Side-chain edits in a nanobody directed at a YCII-related protein

At the middle of the site lay an alanine, a helical residue whose small side chain left its backbone within reach of a binder. It belonged to the target, a YCII-related domain-containing protein from Pseudomonadota, and the binder was a nanobody of 126 residues. All structures and binding effects described here were computed, and none was measured.

The target sequence was: MRRTADMGLYLVRMDHPHGEGWAQFVVEHVQYLKTLIDQGTLLASGPLQGTPLRAGFLIIMADSQQQVEALVAADPFSREGLICQLRIEQWDPLFGEWANRSSQTLPPALASLLD

The starting nanobody, numbered sequentially rather than by an antibody scheme, was: QVQLQESGGGLVQAGGSLRLSCAASGNTFSIRVMGWYRQAPGKERELVASIIPDGLTLYADSVKGRFTISRDNAKNTVYLQMNSLKPEDTAVYYCAAWGYERVNSRTGTYEPKKYWGQGTQVTVSS

In silico complex, binder last:
Amino acid sequence: MRRTADMGLYLVRMDHPHGEGWAQFVVEHVQYLKTLIDQGTLLASGPLQGTPLRAGFLIIMADSQQQVEALVAADPFSREGLICQLRIEQWDPLFGEWANRSSQTLPPALASLLD
Amino acid sequence: QVQLQESGGGLVQAGGSLRLSCAASGNTFSIRVMGWYRQAPGKERELVASIIPDGLTLYADSVKGRFTISRDNAKNTVYLQMNSLKPEDTAVYYCAAWGYERVNSRTGTYEPKKYWGQGTQVTVSS
């Protein structure tokens, strides 16, 4: 049985260890990201500023958390052991510039604000 | 723990073909990518090919068009079809599997996991 699940938005933070590995593989990493952009899968990507380790932040549209895990694991950085900490969280952008991508399901405490 | 078992290596004449297999067993829930590395004498181990469950593949430039990686998700098994083999393909071929294990569901935090097989020798005679 195949179900096309609703696409979700996922926030992905990847931390990179100190050393030369990032610089050695960053071009291949960006080439991978560009293929995901072309597929409509990666909506945004960029470095975080002021973090203890160099870190990247991505917004991915995917069918499931498991699909995001697979997409991150396919990253050249993962292949080379250059993602030492990984966080993946599903996100609903209820307000702001990205609200057109939201479920528009408000928490009950906020429902009165939609007049 | 994940165990990887390779098979299919051997001796073949240049221009010939071999098919490698690698099956993963154990706690495979964190495995997302499976693939093949190779190491020739006196050289660093290098990626040959990799594949994720939905079929996205990656190949080293030196094997594109000659090697095909495929995957049977139900069996947690990856295959490497090697055609038009050259003496420079001679190496020990290692199955590898990697991914991320969720270690804190409250924060969505993951740890990297990577596993290696014992290796299988491929020798291509000229």

The alanine, Ala73, lay in a helical stretch of the target with Glu69, Ala70 and Ala74. Helical Ser78 and Arg79, the loop residue Ile83 and a strand carrying Leu86, Arg87 and Ile88 extended the site. The nanobody's CDR1 and CDR2 loops met the alanine-rich stretch, while CDR3 reached from there to the strand. Each trial made paired edits to the template, the best design up to that point, and was compared with it.

The first trial changed Val33 to Thr in CDR1 and Tyr100 to Val in CDR3, and the variant was predicted to bind far worse. Val33 had touched the target's Ala73. Tyr100 had spanned target residues Val72, Ala73, Ser78, Ile83 and Leu86, hydrogen-bonding to the serine. Valine has neither that reach nor a hydroxyl, but the variant could not be placed reliably, so the cause remained open.

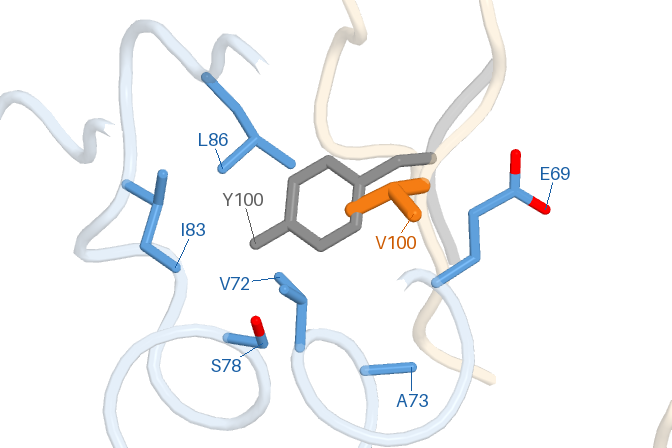
Tyr100 to Val near target Val72, Ser78, Ile83 and Leu86, with the old side chain gray, the new one orange and target residues blue. Throughout, dashed lines are the polar contacts of just the one model drawn; the text follows the consensus of the predictions, so the two can differ.

With Ile52 to Met in CDR2 and Trp98 to Tyr in CDR3, modelled binding was much weaker than the template's. Ile52 had rested on target Ala74, while Trp98 had lain against target Ser78 and Arg79 and hydrogen-bonded to the Ala73 backbone. No dependable complex emerged. Tyrosine may be unable to reproduce the indole's combination of breadth and donor position.

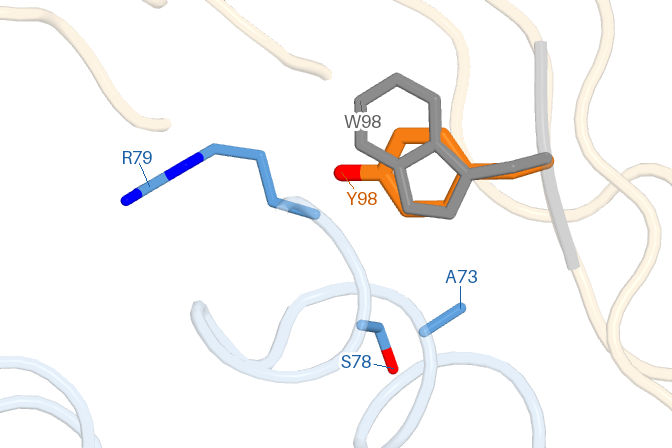
Trp98 to Tyr, with target Ala73, Ser78 and Arg79.

Exchanging Trp98 to Arg and Arg102 to Tyr, both in CDR3, was expected to leave a far weaker binder. Arg102 had only grazed target Gln65, so the tryptophan was the likelier loss. Its replacement would also bring positive charge toward target Arg79, although the binding geometry was too uncertain to confirm any repulsion.

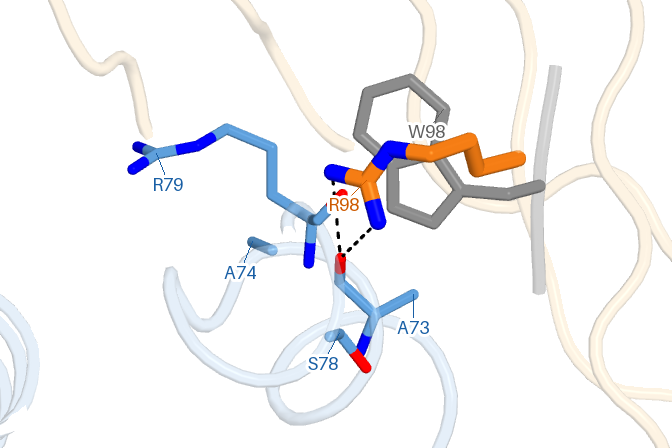
Trp98 to Arg, with target Ala73, Ala74, Ser78 and Arg79.

For Tyr100 to Lys with Pro112 to Tyr, both in CDR3, the prediction was much poorer binding. The lysine would put a charge among the largely nonpolar target residues around Val72 and Leu86, and the new tyrosine would add bulk where proline had just brushed target Ile83 and Cys84. Either could explain why no credible arrangement was found.

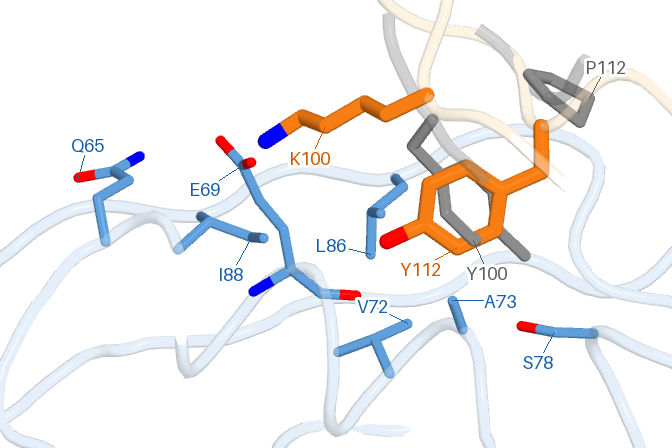
Tyr100 to Lys and Pro112 to Tyr, laid onto the earlier pose, with target Val72, Ser78 and Leu86.

When Arg32 to Tyr in CDR1 was combined with Trp98 to Thr, the computed result was a loss of binding. Arg32 had formed a salt bridge with target Glu69 and touched Ala70 and Ala73. Neither new residue kept a steady hold on the target, and new hydrogen bonds from binder Arg102 to target Gln65 and binder Thr109 to target Arg87 apparently did not compensate.

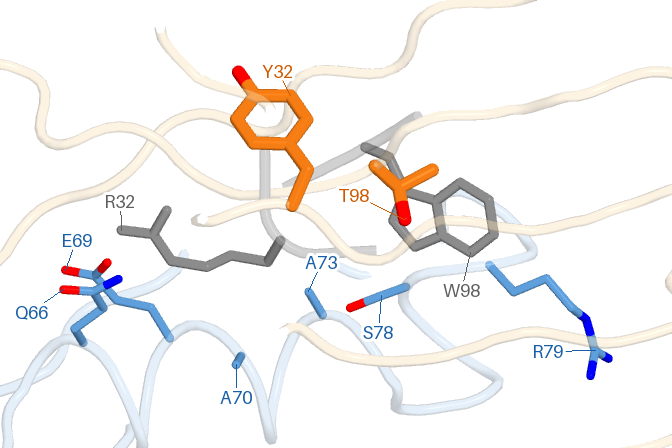
Arg32 to Tyr and Trp98 to Thr, with target Glu69, Ala73, Ser78 and Arg79.

Set against the template, Leu58 to Arg in CDR2 with Pro112 to Val was predicted to be worse. Both positions had been marginal. Arg58 now touched target Phe25 and formed a salt bridge with Glu80, and Val112 met target Cys84 and Gln85. However, the nanobody shifted, losing contacts with target Ala70, Ala73 and Arg79. The peripheral gains seemed to cost it the centre of the site.

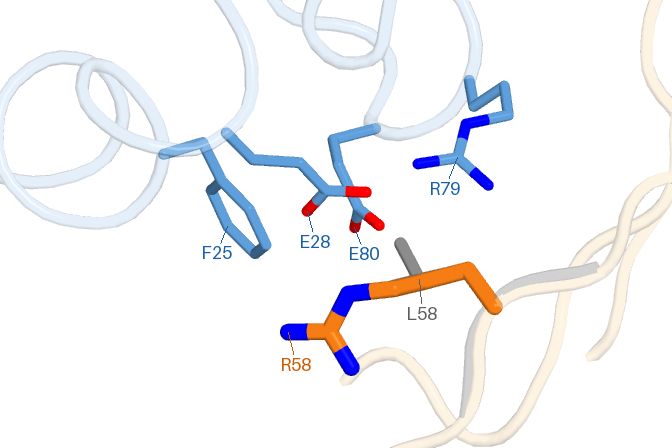
Leu58 to Arg, with the old binder laid onto the new pose, near target Phe25, Arg79 and Glu80.

The variant carrying Leu58 to Ala and, in CDR3, Tyr110 to Arg probably bound worse, according to the prediction. Ala58 made no lasting contact. Tyr110 had hydrogen-bonded to target Gln65 and Glu69 and lain against Leu86 and Ile88. Arginine kept the backbone bond to Leu86 and formed a salt bridge with Glu69, but lost Gln65 and Ile88, and binder Gly108 lost its backbone bond to Ile88. Charge pairing appeared a poor substitute for a ring against the strand.

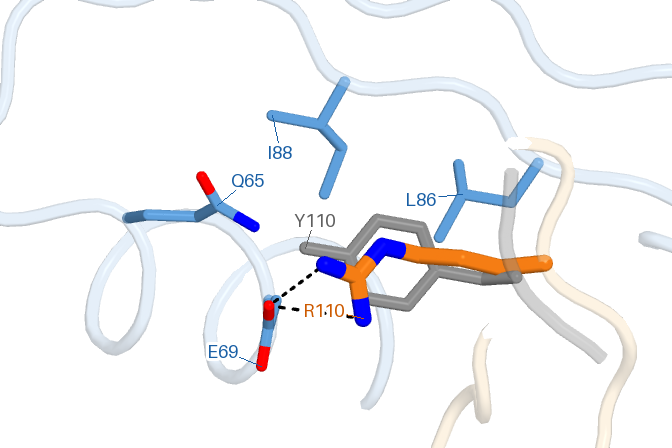
Tyr110 to Arg, with target Gln65, Glu69, Leu86 and Ile88.

Val33 to Thr with Tyr100 to Phe was modelled as binding far less tightly than the template. Phenylalanine kept the ring but lacked the hydroxyl that had bonded to target Ser78, and threonine added polarity beside target Ala73. Without a trustworthy complex, neither small change could be assigned the loss.

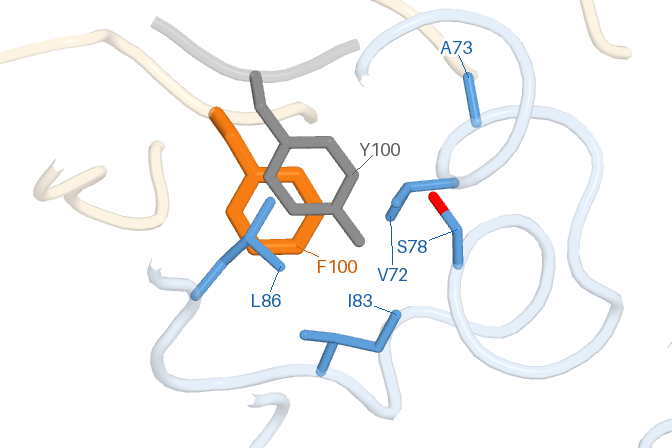
Tyr100 to Phe, with target Val72, Ala73, Ser78, Ile83 and Leu86.

Introducing Arg32 to Met and Tyr100 to Val was predicted to give a stronger binder. Met32 gave up the salt bridge to target Glu69 and made no steady contact, while Val100 sat against target Glu69 and Leu86. Binder Ile31 reached target Gln66, and binder Pro112 settled on target Ile83. The smaller side chains may have let the loops seat differently, though the contacts did not fully explain the gain. This variant became the template.

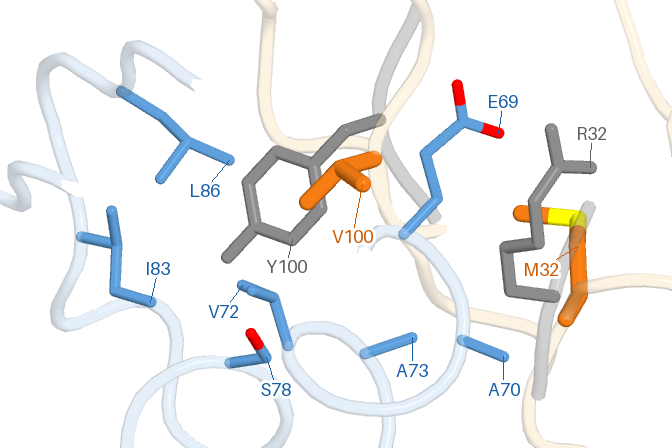
Tyr100 to Val and Arg32 to Met, with target Glu69, Val72, Ala73 and Leu86.

The computed outcome of Val33 to Thr with Pro53 to Tyr, in CDR2, was improved binding. Where valine had merely touched target Ala73, the threonine hydrogen-bonded to its backbone. Tyr53 covered target Ala70, Leu71 and Ala74, which proline had not steadily engaged. Both suited a helix whose small side chains leave room for a ring and access to the main chain. Both were carried forward, showing that Thr33, present in earlier losses, was acceptable in this setting.

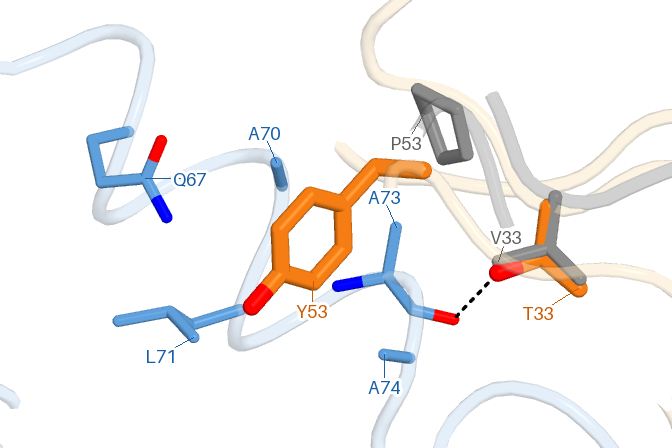
Val33 to Thr and Pro53 to Tyr, with target Ala70, Leu71, Ala73 and Ala74.

Once the binder took on Trp98 to Glu and Val100 to Leu, the expected result was a large loss of binding, and its placement became unreliable. Glutamate might have paired with target Arg79, but could not supply the indole's broad surface against that residue and Ser78. Leucine may also have fitted poorly between target Glu69 and Leu86.

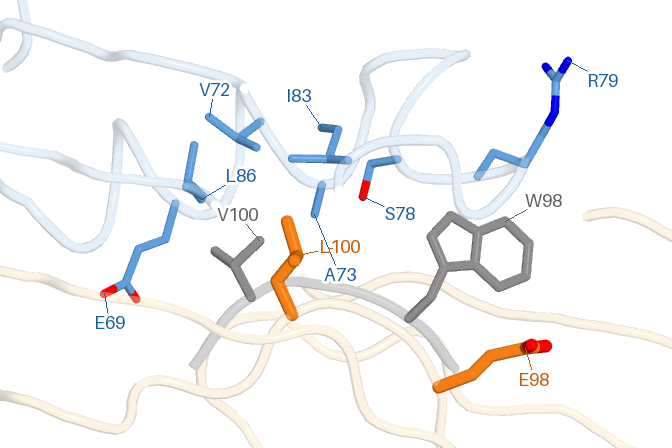
Val100 to Leu and Trp98 to Glu, with target Glu69, Ser78, Arg79 and Leu86.

Relative to the template, Ile31 to Thr in CDR1 with Leu58 to Gln was computed to be worse. Thr31 retained the isoleucine's contacts with target Glu69 and Ala70 and added Gln66, while position 58 still only skimmed target Arg79. Binder Tyr53 lost touch with target Ala74. The contacts explained little, although reduced nonpolar surface over the helix was a possible cause.

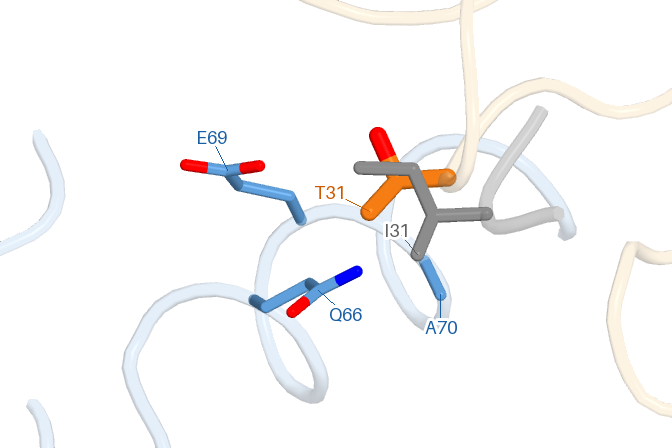
Ile31 to Thr, with target Gln66, Glu69 and Ala70.

The variant with Ile31 to Asp and Tyr110 to Phe was predicted to bind far worse, and no convincing complex was obtained. Aspartate would place a negative charge beside target Glu69, and phenylalanine lacked the hydroxyl for hydrogen bonds to target Gln65 and Glu69. Either edit could have been responsible.

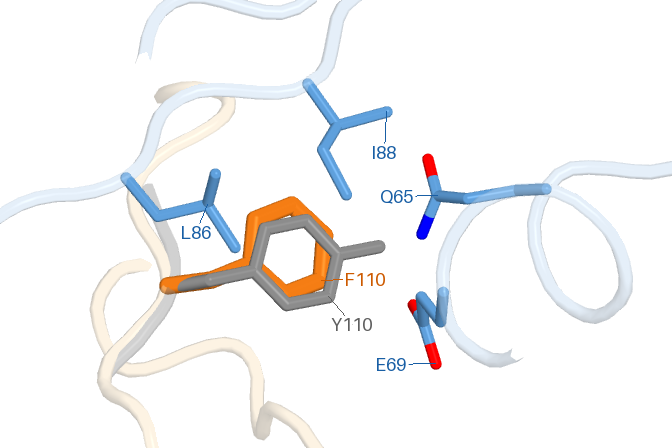
Tyr110 to Phe, with target Gln65, Glu69, Leu86 and Ile88.

With Tyr53 to Trp and Tyr110 to Met, modelled binding was much weaker than the template's, and the geometry was uncertain. Tryptophan may have been too large over target Ala70, Leu71 and Ala74. Methionine offered nonpolar surface to target Leu86 and Ile88 but, like the other replacements at 110, did not combine a ring with a hydroxyl.

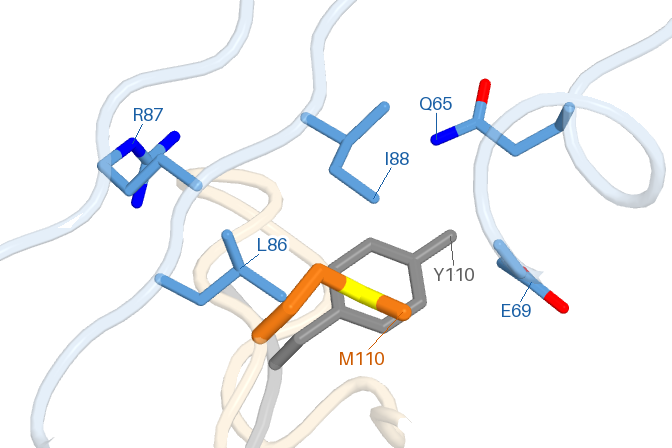
Tyr110 to Met, laid onto the earlier pose, with target Gln65, Glu69, Leu86 and Ile88.

Exchanging Gly99 to Asp and Gly108 to Glu, both in CDR3, was expected to leave a far weaker binder. Gly99 had lain lightly against target Ala73, and Gly108 had paired its backbone with that of target Ile88. The variant found no reliable position. Glycine permits close approach and unusual backbone angles, and either property may have been needed at a site already bearing acidic residues.

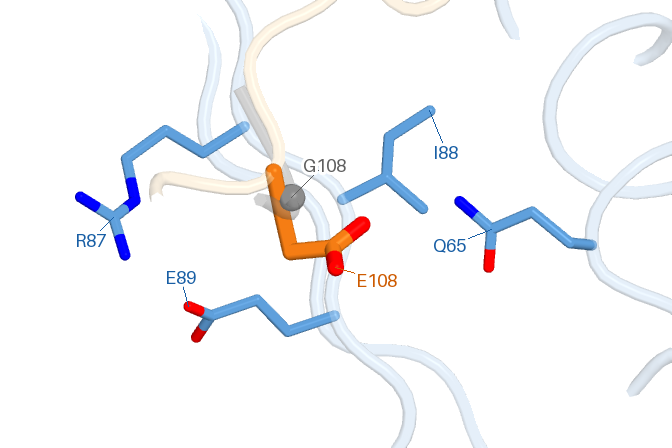
Gly108 to Glu, with target Gln65, Arg87, Ile88 and Glu89.

For Met32 to Tyr with Tyr53 to Pro, predicted binding was about unchanged, and the template was retained. Position 32 only grazed target Ala73 in either form. Pro53 kept target Ala70 but lost Leu71 and Ala74, while binder Val100 gained target Val72. The ring at 53 thus seemed dispensable. This variant also differed from that of the first trial only in having tyrosine rather than arginine at 32, which suggested that the arginine suited Thr33 and Val100 poorly.

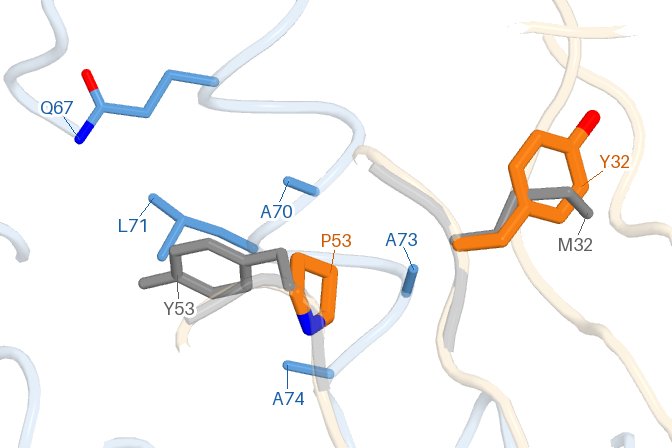
Tyr53 to Pro and Met32 to Tyr, with target Ala70, Leu71, Ala73 and Ala74.

When Arg102 to Pro was combined with Pro112 to Ile, the computed result was an improvement in binding. Ile112 sat against target Ser78 and Ile83, where proline had made only glancing contact near Ile83. Pro102 had no steady target contact but may have stiffened CDR3. Binder Val100 gained target Val72, and binder Thr107 replaced Thr109 in bonding to target Arg87, although Tyr110 lost target Glu69. The credit could not be divided, and both edits entered the template.

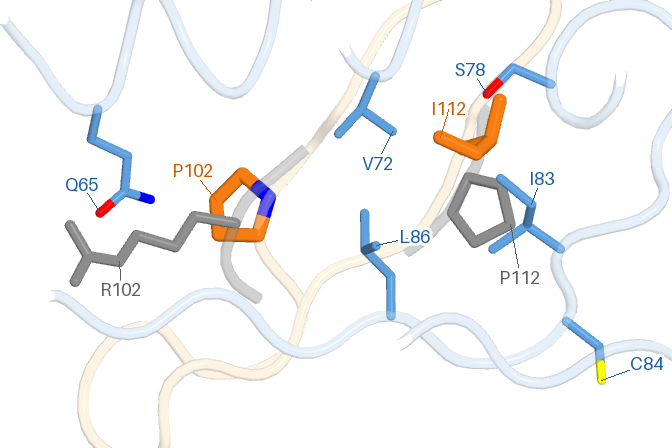
Pro112 to Ile and Arg102 to Pro, with target Gln65, Ser78, Ile83 and Cys84.

Compared with that template, Thr33 to Val with Ile112 to Pro was predicted to be far worse. Valine touched target Ala73 but could not keep the threonine's hydrogen bonds to the Ala73 and Ala74 backbone. Proline kept target Ile83 but lost Ser78, and binder Ile31 and Tyr53 lost contacts along the helix. New contacts from binder Met32 and Tyr110 to target Glu69 did not offset this, implying that Thr33, Ile112 or both mattered greatly.

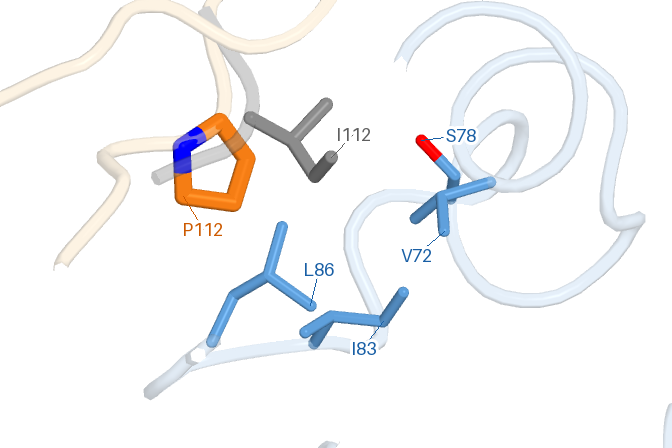
Ile112 to Pro, with target Val72, Ser78, Ile83 and Leu86.

The best design overall therefore carried Arg32 to Met, Val33 to Thr, Pro53 to Tyr, Tyr100 to Val, Arg102 to Pro and Pro112 to Ile. It was predicted to bind far better than the starting nanobody, with a confidently modelled interface.

Its sequence was: QVQLQESGGGLVQAGGSLRLSCAASGNTFSIMTMGWYRQAPGKERELVASIIYDGLTLYADSVKGRFTISRDNAKNTVYLQMNSLKPEDTAVYYCAAWGVEPVNSRTGTYEIKKYWGQGTQVTVSS

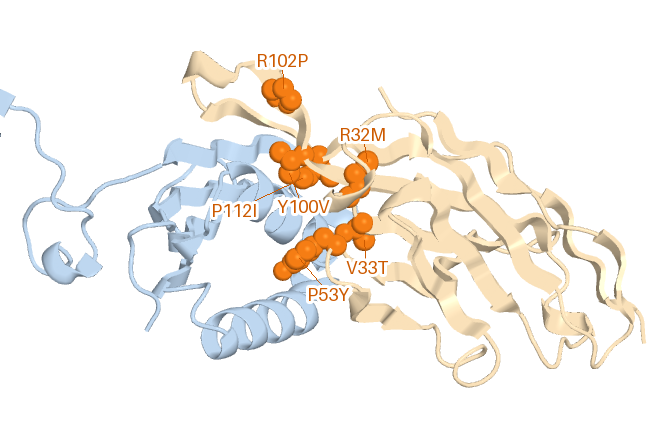
The final complex, with the target pale blue, the binder pale orange and side chains that differ from the start as orange spheres.

On the target's alanine-rich helix, the predictions favored a small hydroxyl at binder position 33 to bond with the Ala73 and Ala74 backbone, flanked by nonpolar Ile31 and Ile52. Tyrosine fitted at 53 without appearing essential. They favored tryptophan at 98 against target Ser78 and Arg79, a compact valine at 100 against target Val72 and Leu86 once position 32 was uncharged, and isoleucine at 112 against target Ser78 and Ile83, alongside Pro102. At the target's strand, they favored backbone bonding through binder Thr107, Gly108 and Tyr110, with the tyrosine also covering Leu86 and Ile88 and bonding to Gln65. Binder Lys114 held the backbone of target Arg79 throughout the final interface's CDR3 edge.

Since edits came in pairs, the things to avoid were inferred: replacing Trp98 or Tyr110, putting charge at 31, 100 or the CDR3 glycines, and pursuing salt bridges at the expense of close fit. The predictions favored nonpolar contact and backbone hydrogen bonds over added charge.